Nanobody substitutions at the TusA interface

The target is sulfur carrier protein TusA: MTHSVDAILDATGLNCPEPVMMLHNKVRDLAPGGLLKVIATDPSTRRDIPKFCVFLGHELVEQQEEAGTYLYWIRKKAD

The starting nanobody, numbered sequentially along its chain, is: QVQLVETGGGLVQPGGSLRLSCTASGFTDPLSEMHWVRQAPGKGLEWLSGIYENYPGGFYADSVKGRFTISRDNAKNTLYLQMNSLQPDDTAVYFCAKLDYDSDGTLLVYWGQGTQVTVSS

The two are predicted to dock like this:
């Protein structure tokens, strides 16, 4: 599914914990309700990114895997 | 019974410093993955810093990098946040949080009660 996104985080080639570190900073700068696409190659992000969303109350809208690449769409909490 | 308790908040003048403490009790691994988060009046939660068991050092929001330092003392089961160069915009309730999974793989997020930091002339 294609989403209209407000920002993209390219975390390819990075390993735990760097993708989540970058995610914290990227989401902080996003407008409330904004949609972020995350591109990662570390399989640990399959656990870590859903965890990030639950921790801070953001919505994991969609998650996909394509040939060693992991894609995540995160909507920042609208408060 | 598991518990996180923050201490060290208070009133400080601009440019001042405070050290916050978060003491964990009742956890099997009390300091594995922990974070500092703050909430300013009328605002949402703002992540500040985190520390992970498998990575030396801490991680920081860009807005506090260079001013805040996260650390831990495993012997005391205590997480610290050293805050320097405080400004009025740092006024907030500061929470520590611990992230863990139960035996079923369900994420558990534990929060302390928070400690008030007020930066005012």

All structures and outcomes here come from computational prediction, with nothing measured in an assay.

The first design makes p.Ala97Leu and p.Leu99Phe in CDR3 of the starting nanobody, our initial template. Computed binding goes down sharply. In the template both residues rest against target Phe55, and Leu99 also meets target Lys51. The variant cannot be placed reliably, so its contacts are unknown, but two larger side chains may crowd this spot.

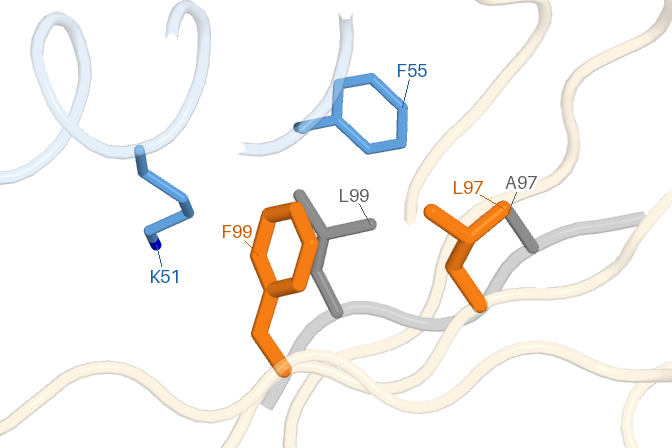
Binder substitutions p.Ala97Leu and p.Leu99Phe appear with target Lys51 and Phe55, with old side chains gray, new ones orange and target residues blue. In every panel, a dashed line is a polar contact in that particular model; the text counts only contacts that most of the models share.

Combining p.Leu99Asp with p.Tyr101Phe is predicted to weaken binding greatly. Binder Tyr101 originally lies against target Arg47 and Lys51, and no dependable complex emerges after the change. Burying a charge where binder Leu99 covered target Phe55 could be costly.

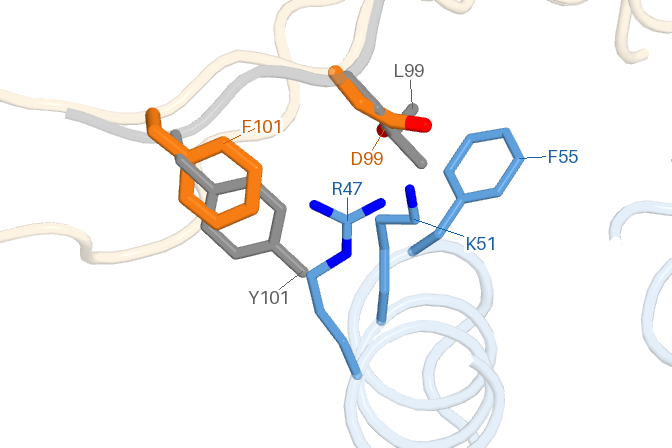
Overlaid on the template, p.Leu99Asp and p.Tyr101Phe appear with target Arg47, Lys51 and Phe55.

With p.Phe59Met and p.Tyr101Asp, computed binding is about unchanged, and the template stays. In CDR2, Met59 touches target Pro17 and Met21 as phenylalanine did. Binder Asp101 trades the ring's packing for a salt bridge to target Arg47. Both substitutions may be tolerated, or their effects may cancel.

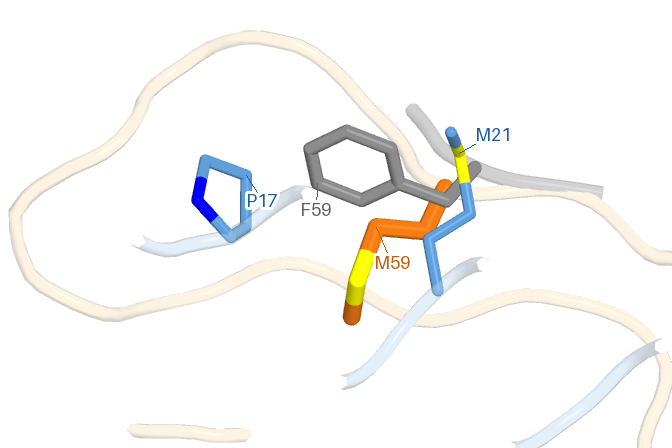
Substitution p.Phe59Met is drawn beside target Pro17 and Met21.

The design carrying p.Tyr55Phe and p.Leu99Phe underperforms in silico. Binder residue 55, in CDR2, keeps target Pro17 and adds Cys16, while binder Phe99 still meets target Lys51 and Phe55. However, binder Tyr101 loses target Arg47 and Lys51, suggesting that a substitution can preserve its own contacts while disturbing a neighbor's.

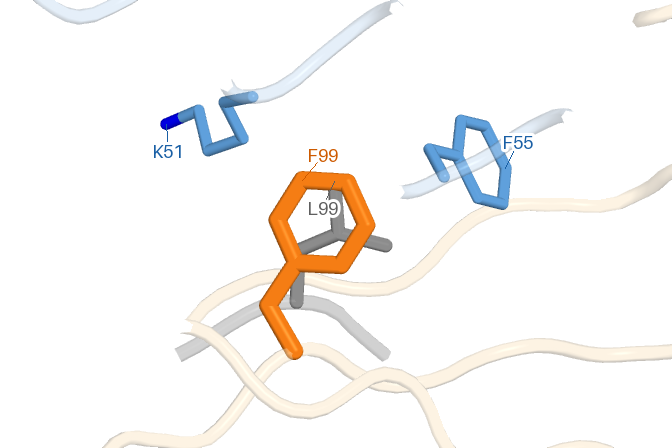
Target Lys51 and Phe55 are shown with p.Leu99Phe.

Next, p.Tyr52Ile with p.Leu99Ile is computed to be unfavorable. Binder residue 52 loses its hold on target Pro17, and although Ile99 keeps leucine's partners, binder Tyr101 parts from target Lys51. New contacts elsewhere, including a backbone hydrogen bond between binder Gly44 and target Asp79, apparently do not compensate.

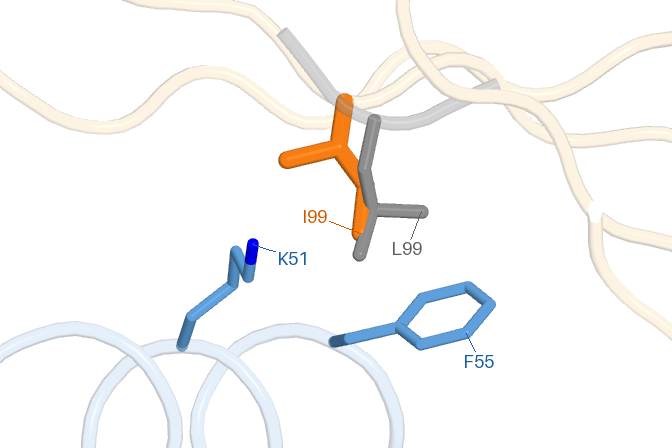
Substitution p.Leu99Ile appears with target Lys51 and Phe55.

The pair p.Glu33Asp and p.Val109Ile is expected to hurt badly. In the template, Glu33 of CDR1 forms a salt bridge with target Lys51, and Val109 of CDR3 touches target Phe55. The variant's placement is uncertain. Even conservative changes alter geometry: aspartate may fall short of the lysine, and isoleucine may need too much room.

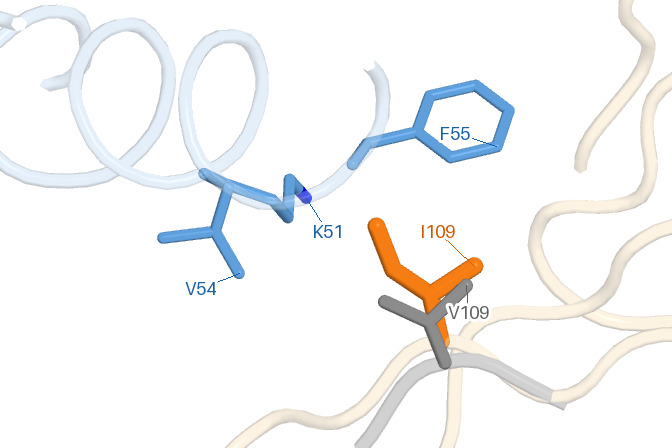
On the template's pose, p.Val109Ile appears with target Lys51, Val54 and Phe55.

Introducing p.His35Met and p.Val109Trp sends computed binding far down. Both original residues sit against target Phe55, and their replacements yield no trustworthy arrangement. The shape of the surface around that ring may be spoiled.

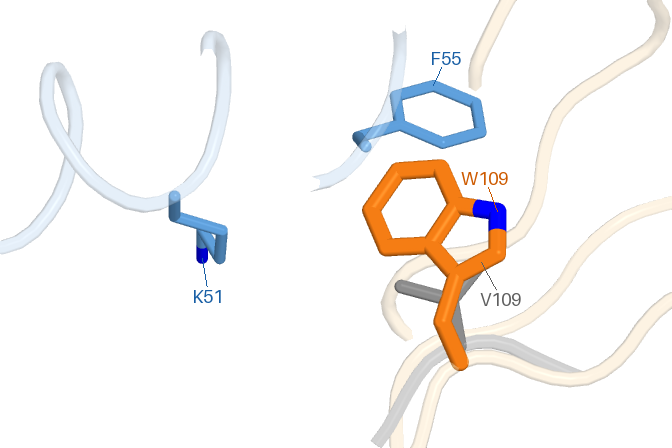
An overlay on the template shows p.Val109Trp with target Lys51 and Phe55.

A design with p.Tyr55Asn and p.Leu99Tyr underperforms severely in silico. Its contacts cannot be assigned. It removes a ring from beside target Pro17 and adds one near target Lys51 and Phe55, perhaps leaving one site underfilled and the other crowded.

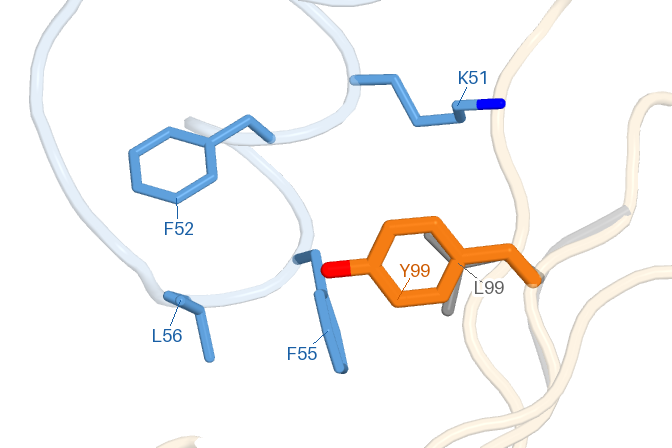
Superimposed on the template, p.Leu99Tyr appears with target Lys51, Phe52, Phe55 and Leu56.

Together, p.His35Met and p.Leu107Gln are predicted to weaken binding greatly. The template's His35 touches target Phe55, and its Leu107 lies against target Lys51 and Val54. Without a credible structure for the variant, neither site can be singled out.

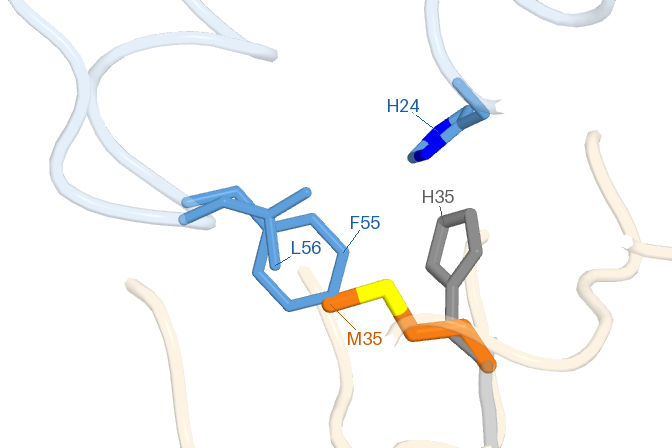
On the template's pose, p.His35Met appears with target His24, Phe55 and Leu56.

With p.Tyr101Ile and p.Leu107Asp, computed binding goes up. Binder Ile101 keeps only target Arg47. Binder Asp107 gives up target Val54 but stays against Lys51 and hydrogen-bonds to its backbone, while binder Tyr55 gains target Met21. An acidic group may suit this basic stretch of helix, though the two effects are not separated. This design becomes the template.

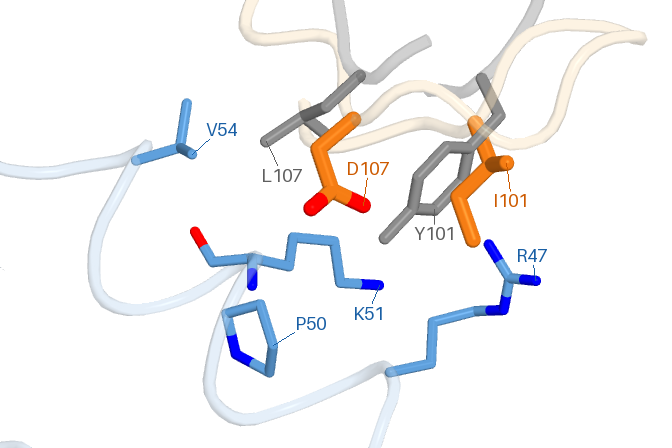
Substitutions p.Tyr101Ile and p.Leu107Asp are drawn with target Arg47, Pro50, Lys51 and Val54.

On this template, p.His35Tyr plus p.Tyr52Leu is computed to be highly unfavorable. Beforehand, binder His35 meets target Phe55, and binder Tyr52 covers target Pro17 and Met21. Afterward the nanobody has no clear position, possibly because neither replacement reproduces the original shape.

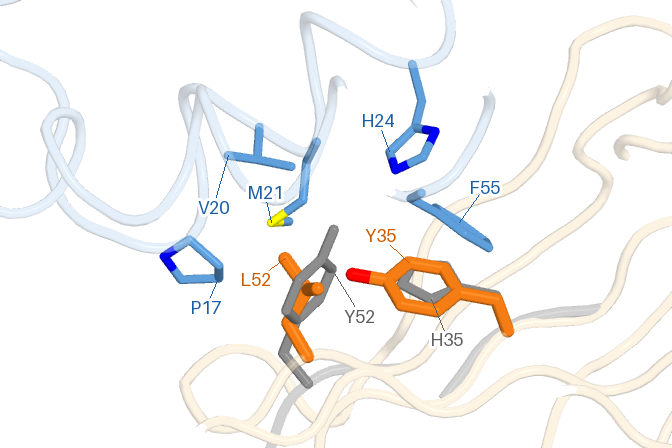
Overlaid on the template, p.His35Tyr and p.Tyr52Leu appear with target Pro17, Met21, His24 and Phe55.

Pairing p.Tyr52Trp with p.Ala97Tyr lowers computed binding steeply. The modelled complex is too uncertain to interpret. Both side chains grow, and the space that binder Ala97 occupies beside target Phe55 may be too small for a ring.

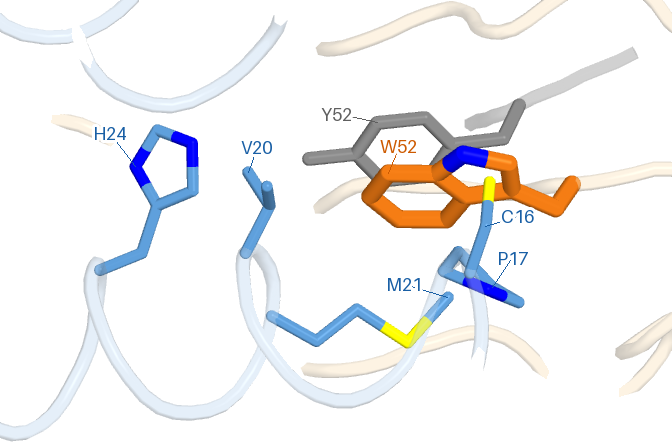
Substitution p.Tyr52Trp is shown with target Cys16, Pro17, Val20, Met21 and His24.

Substitutions p.Glu33Ala and p.Tyr55Gln are expected to hurt severely. No reliable pose results, but alanine cannot keep the salt bridge to target Lys51, and glutamine offers less nonpolar surface to target Pro17 and Met21.

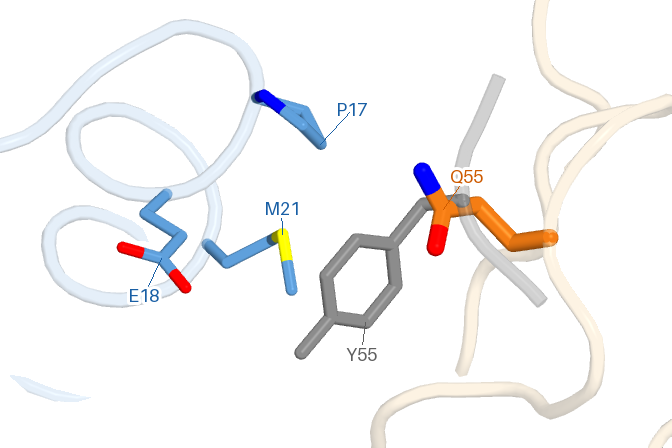
An overlay on the template shows p.Tyr55Gln with target Pro17, Glu18 and Met21.

The combination of p.Tyr55Glu and p.Asp100Tyr underperforms by a wide margin in silico. Binder Asp100 only grazes target Lys51, whereas binder Tyr55 covers target Pro17 and Met21. The new contacts are unresolved, though glutamate could be a poor match for that nonpolar patch and nearby target Glu18.

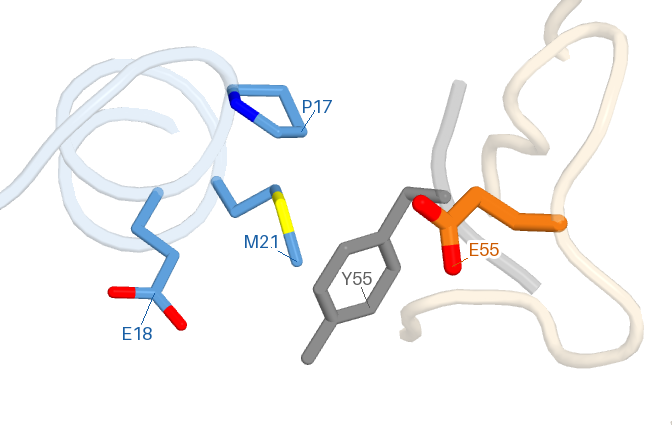
On the template's pose, p.Tyr55Glu appears with target Pro17, Glu18 and Met21.

After p.Phe59Asp and p.Val109Ile, computed binding goes far down. In the template, Phe59 touches target Met21, and Val109 touches target Val54 and Phe55. The variant finds no convincing placement. Charge beside the methionine may be responsible, but p.Val109Ile has now appeared in two large losses.

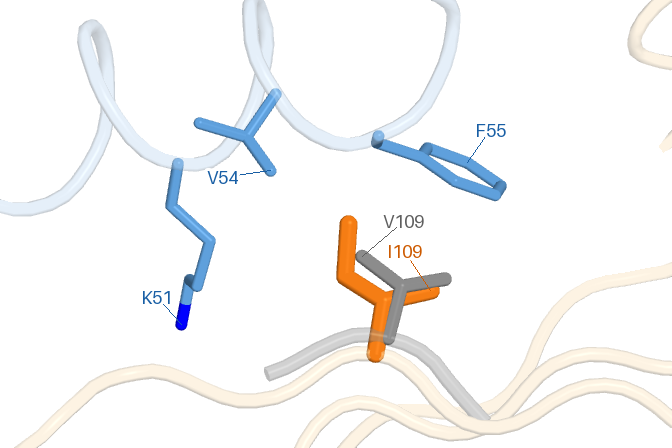
Superimposed on the template, p.Val109Ile appears with target Lys51, Val54 and Phe55.

Making p.Phe59Leu and p.Gly105Asp is predicted to weaken binding. Binder Leu59 keeps target Met21 and adds Pro17, and binder Asp105 forms a salt bridge to target Arg47 where glycine had no stable partner. Yet the framework loses Glu46's salt bridge and packing with target Arg28, along with Trp47's backbone hydrogen bond to it. These losses may outweigh the local gains.

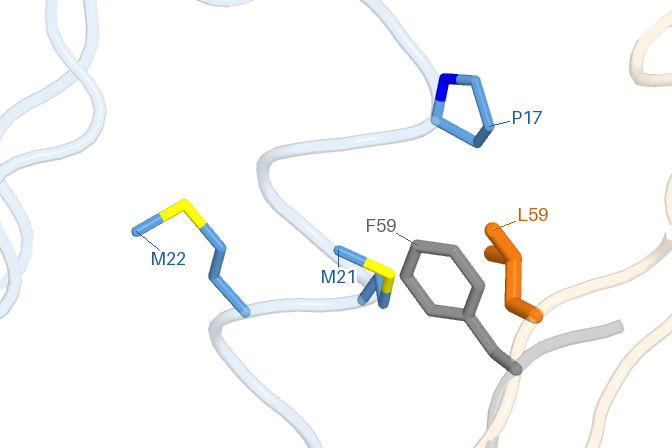
Target Pro17, Met21 and Met22 are drawn with p.Phe59Leu.

The design with p.Ile101Tyr and p.Asp107Pro outperforms the template in silico. Where isoleucine only touched target Arg47, the restored tyrosine lies against target Arg47 and Lys51 and hydrogen-bonds to Asp48 and the Arg47 backbone. Binder Pro107 loses aspartate's hydrogen bond but contacts target Val54 as well as Lys51, and framework Val37 reaches target Leu56. Proline's rigid ring may hold CDR3 in a suitable shape. Both substitutions are carried forward.

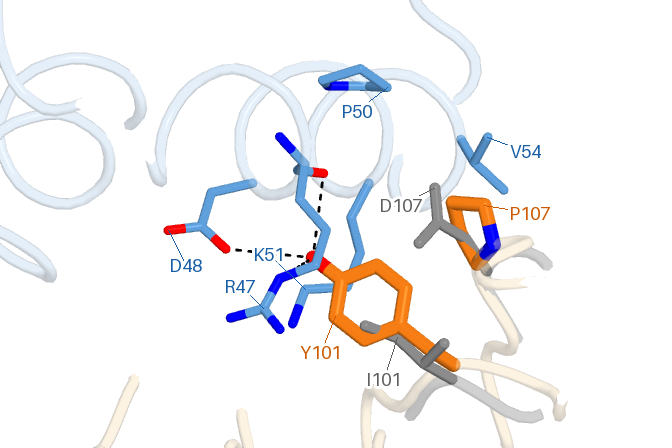
Substitutions p.Ile101Tyr and p.Asp107Pro appear with target Arg47, Asp48, Pro50, Lys51 and Val54.

Adding p.Leu99Ile and p.Tyr101Phe is computed to be unfavorable. Both positions keep their packing partners, but phenylalanine lacks the hydroxyl, and the hydrogen bonds to target Arg47 and Asp48 disappear. Binder Val37 also loses target Leu56, while binder Val109 gains target Val54. The missing bonds are a plausible cause, although p.Leu99Ile accompanied an earlier loss too.

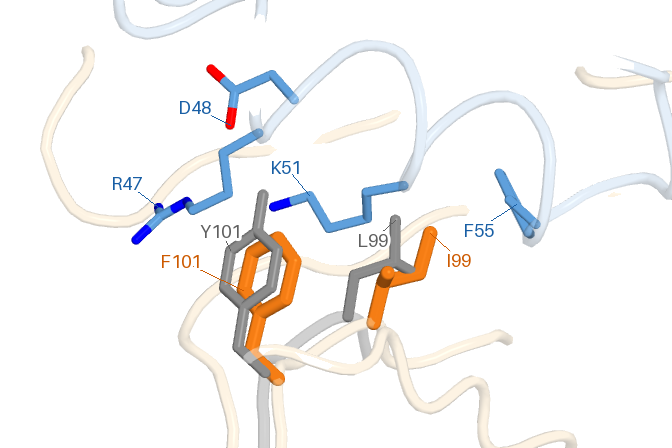
Target Arg47, Asp48, Lys51 and Phe55 are shown with p.Leu99Ile and p.Tyr101Phe.

The pair p.Glu33Thr and p.Val109Asn is expected to hurt greatly. The complex is poorly defined, perhaps because threonine removes the charge facing target Lys51 while asparagine puts a polar amide beside target Phe55.

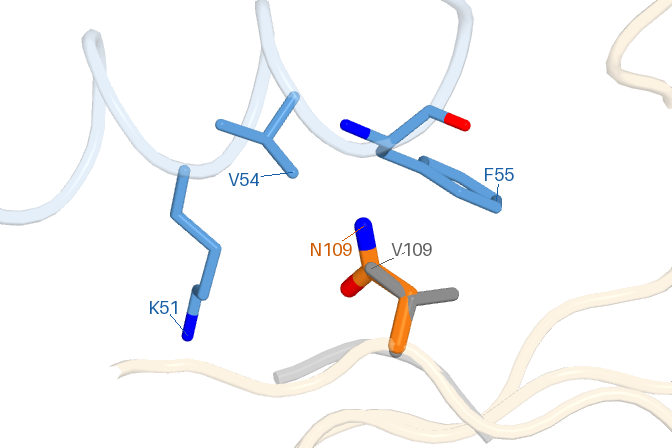
Overlaid on the template, p.Val109Asn appears with target Lys51, Val54 and Phe55.

The best design overall is the template produced by p.Ile101Tyr and p.Asp107Pro: QVQLVETGGGLVQPGGSLRLSCTASGFTDPLSEMHWVRQAPGKGLEWLSGIYENYPGGFYADSVKGRFTISRDNAKNTLYLQMNSLQPDDTAVYFCAKLDYDSDGTPLVYWGQGTQVTVSS

Because position 101 returns to tyrosine, it differs from the start only by p.Leu107Pro. That single net substitution is predicted to strengthen binding greatly, and the interface is modelled with confidence. Proline touches the same target residues as leucine did, so its benefit may be indirect, for example through positioning binder Tyr101 for hydrogen bonding.

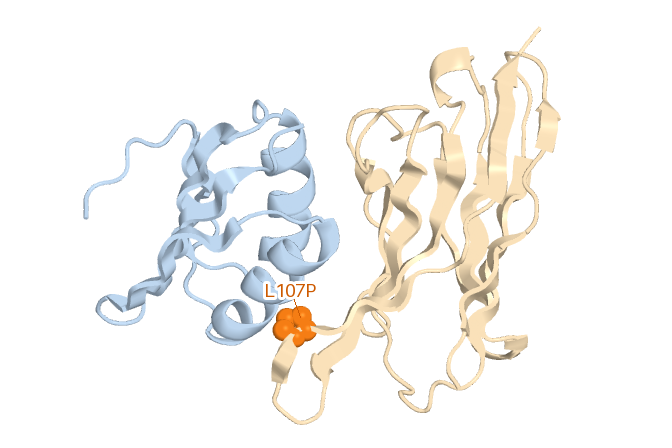
The whole final complex shows the target in pale blue and the binder in pale orange, with p.Leu107Pro as orange spheres.

Against TusA, the predictions favor a close-fitting, largely nonpolar surface around target Phe55, built from binder His35, Val37, Trp47, Ala97, Leu99, Val109 and Trp111. Along the same target helix, they favor binder Glu33 to pair with target Lys51, tyrosine at 101 for packing and hydrogen bonds, and proline at 107. In CDR2, aromatic residues at 52, 55 and 59 cover target Pro17 and Met21, with methionine apparently tolerated at 59. Framework Glu46, Trp47 and Tyr60 through Ser63 engage target Asn25 and Arg28, contacts that appear worth preserving.

The predictions argue against adding bulk or polarity around target Phe55, shortening or neutralizing binder Glu33, and replacing the CDR2 rings with polar or acidic side chains. Since these substitutions all come in pairs, the cautions describe recurring patterns and do not establish the cost of any one change.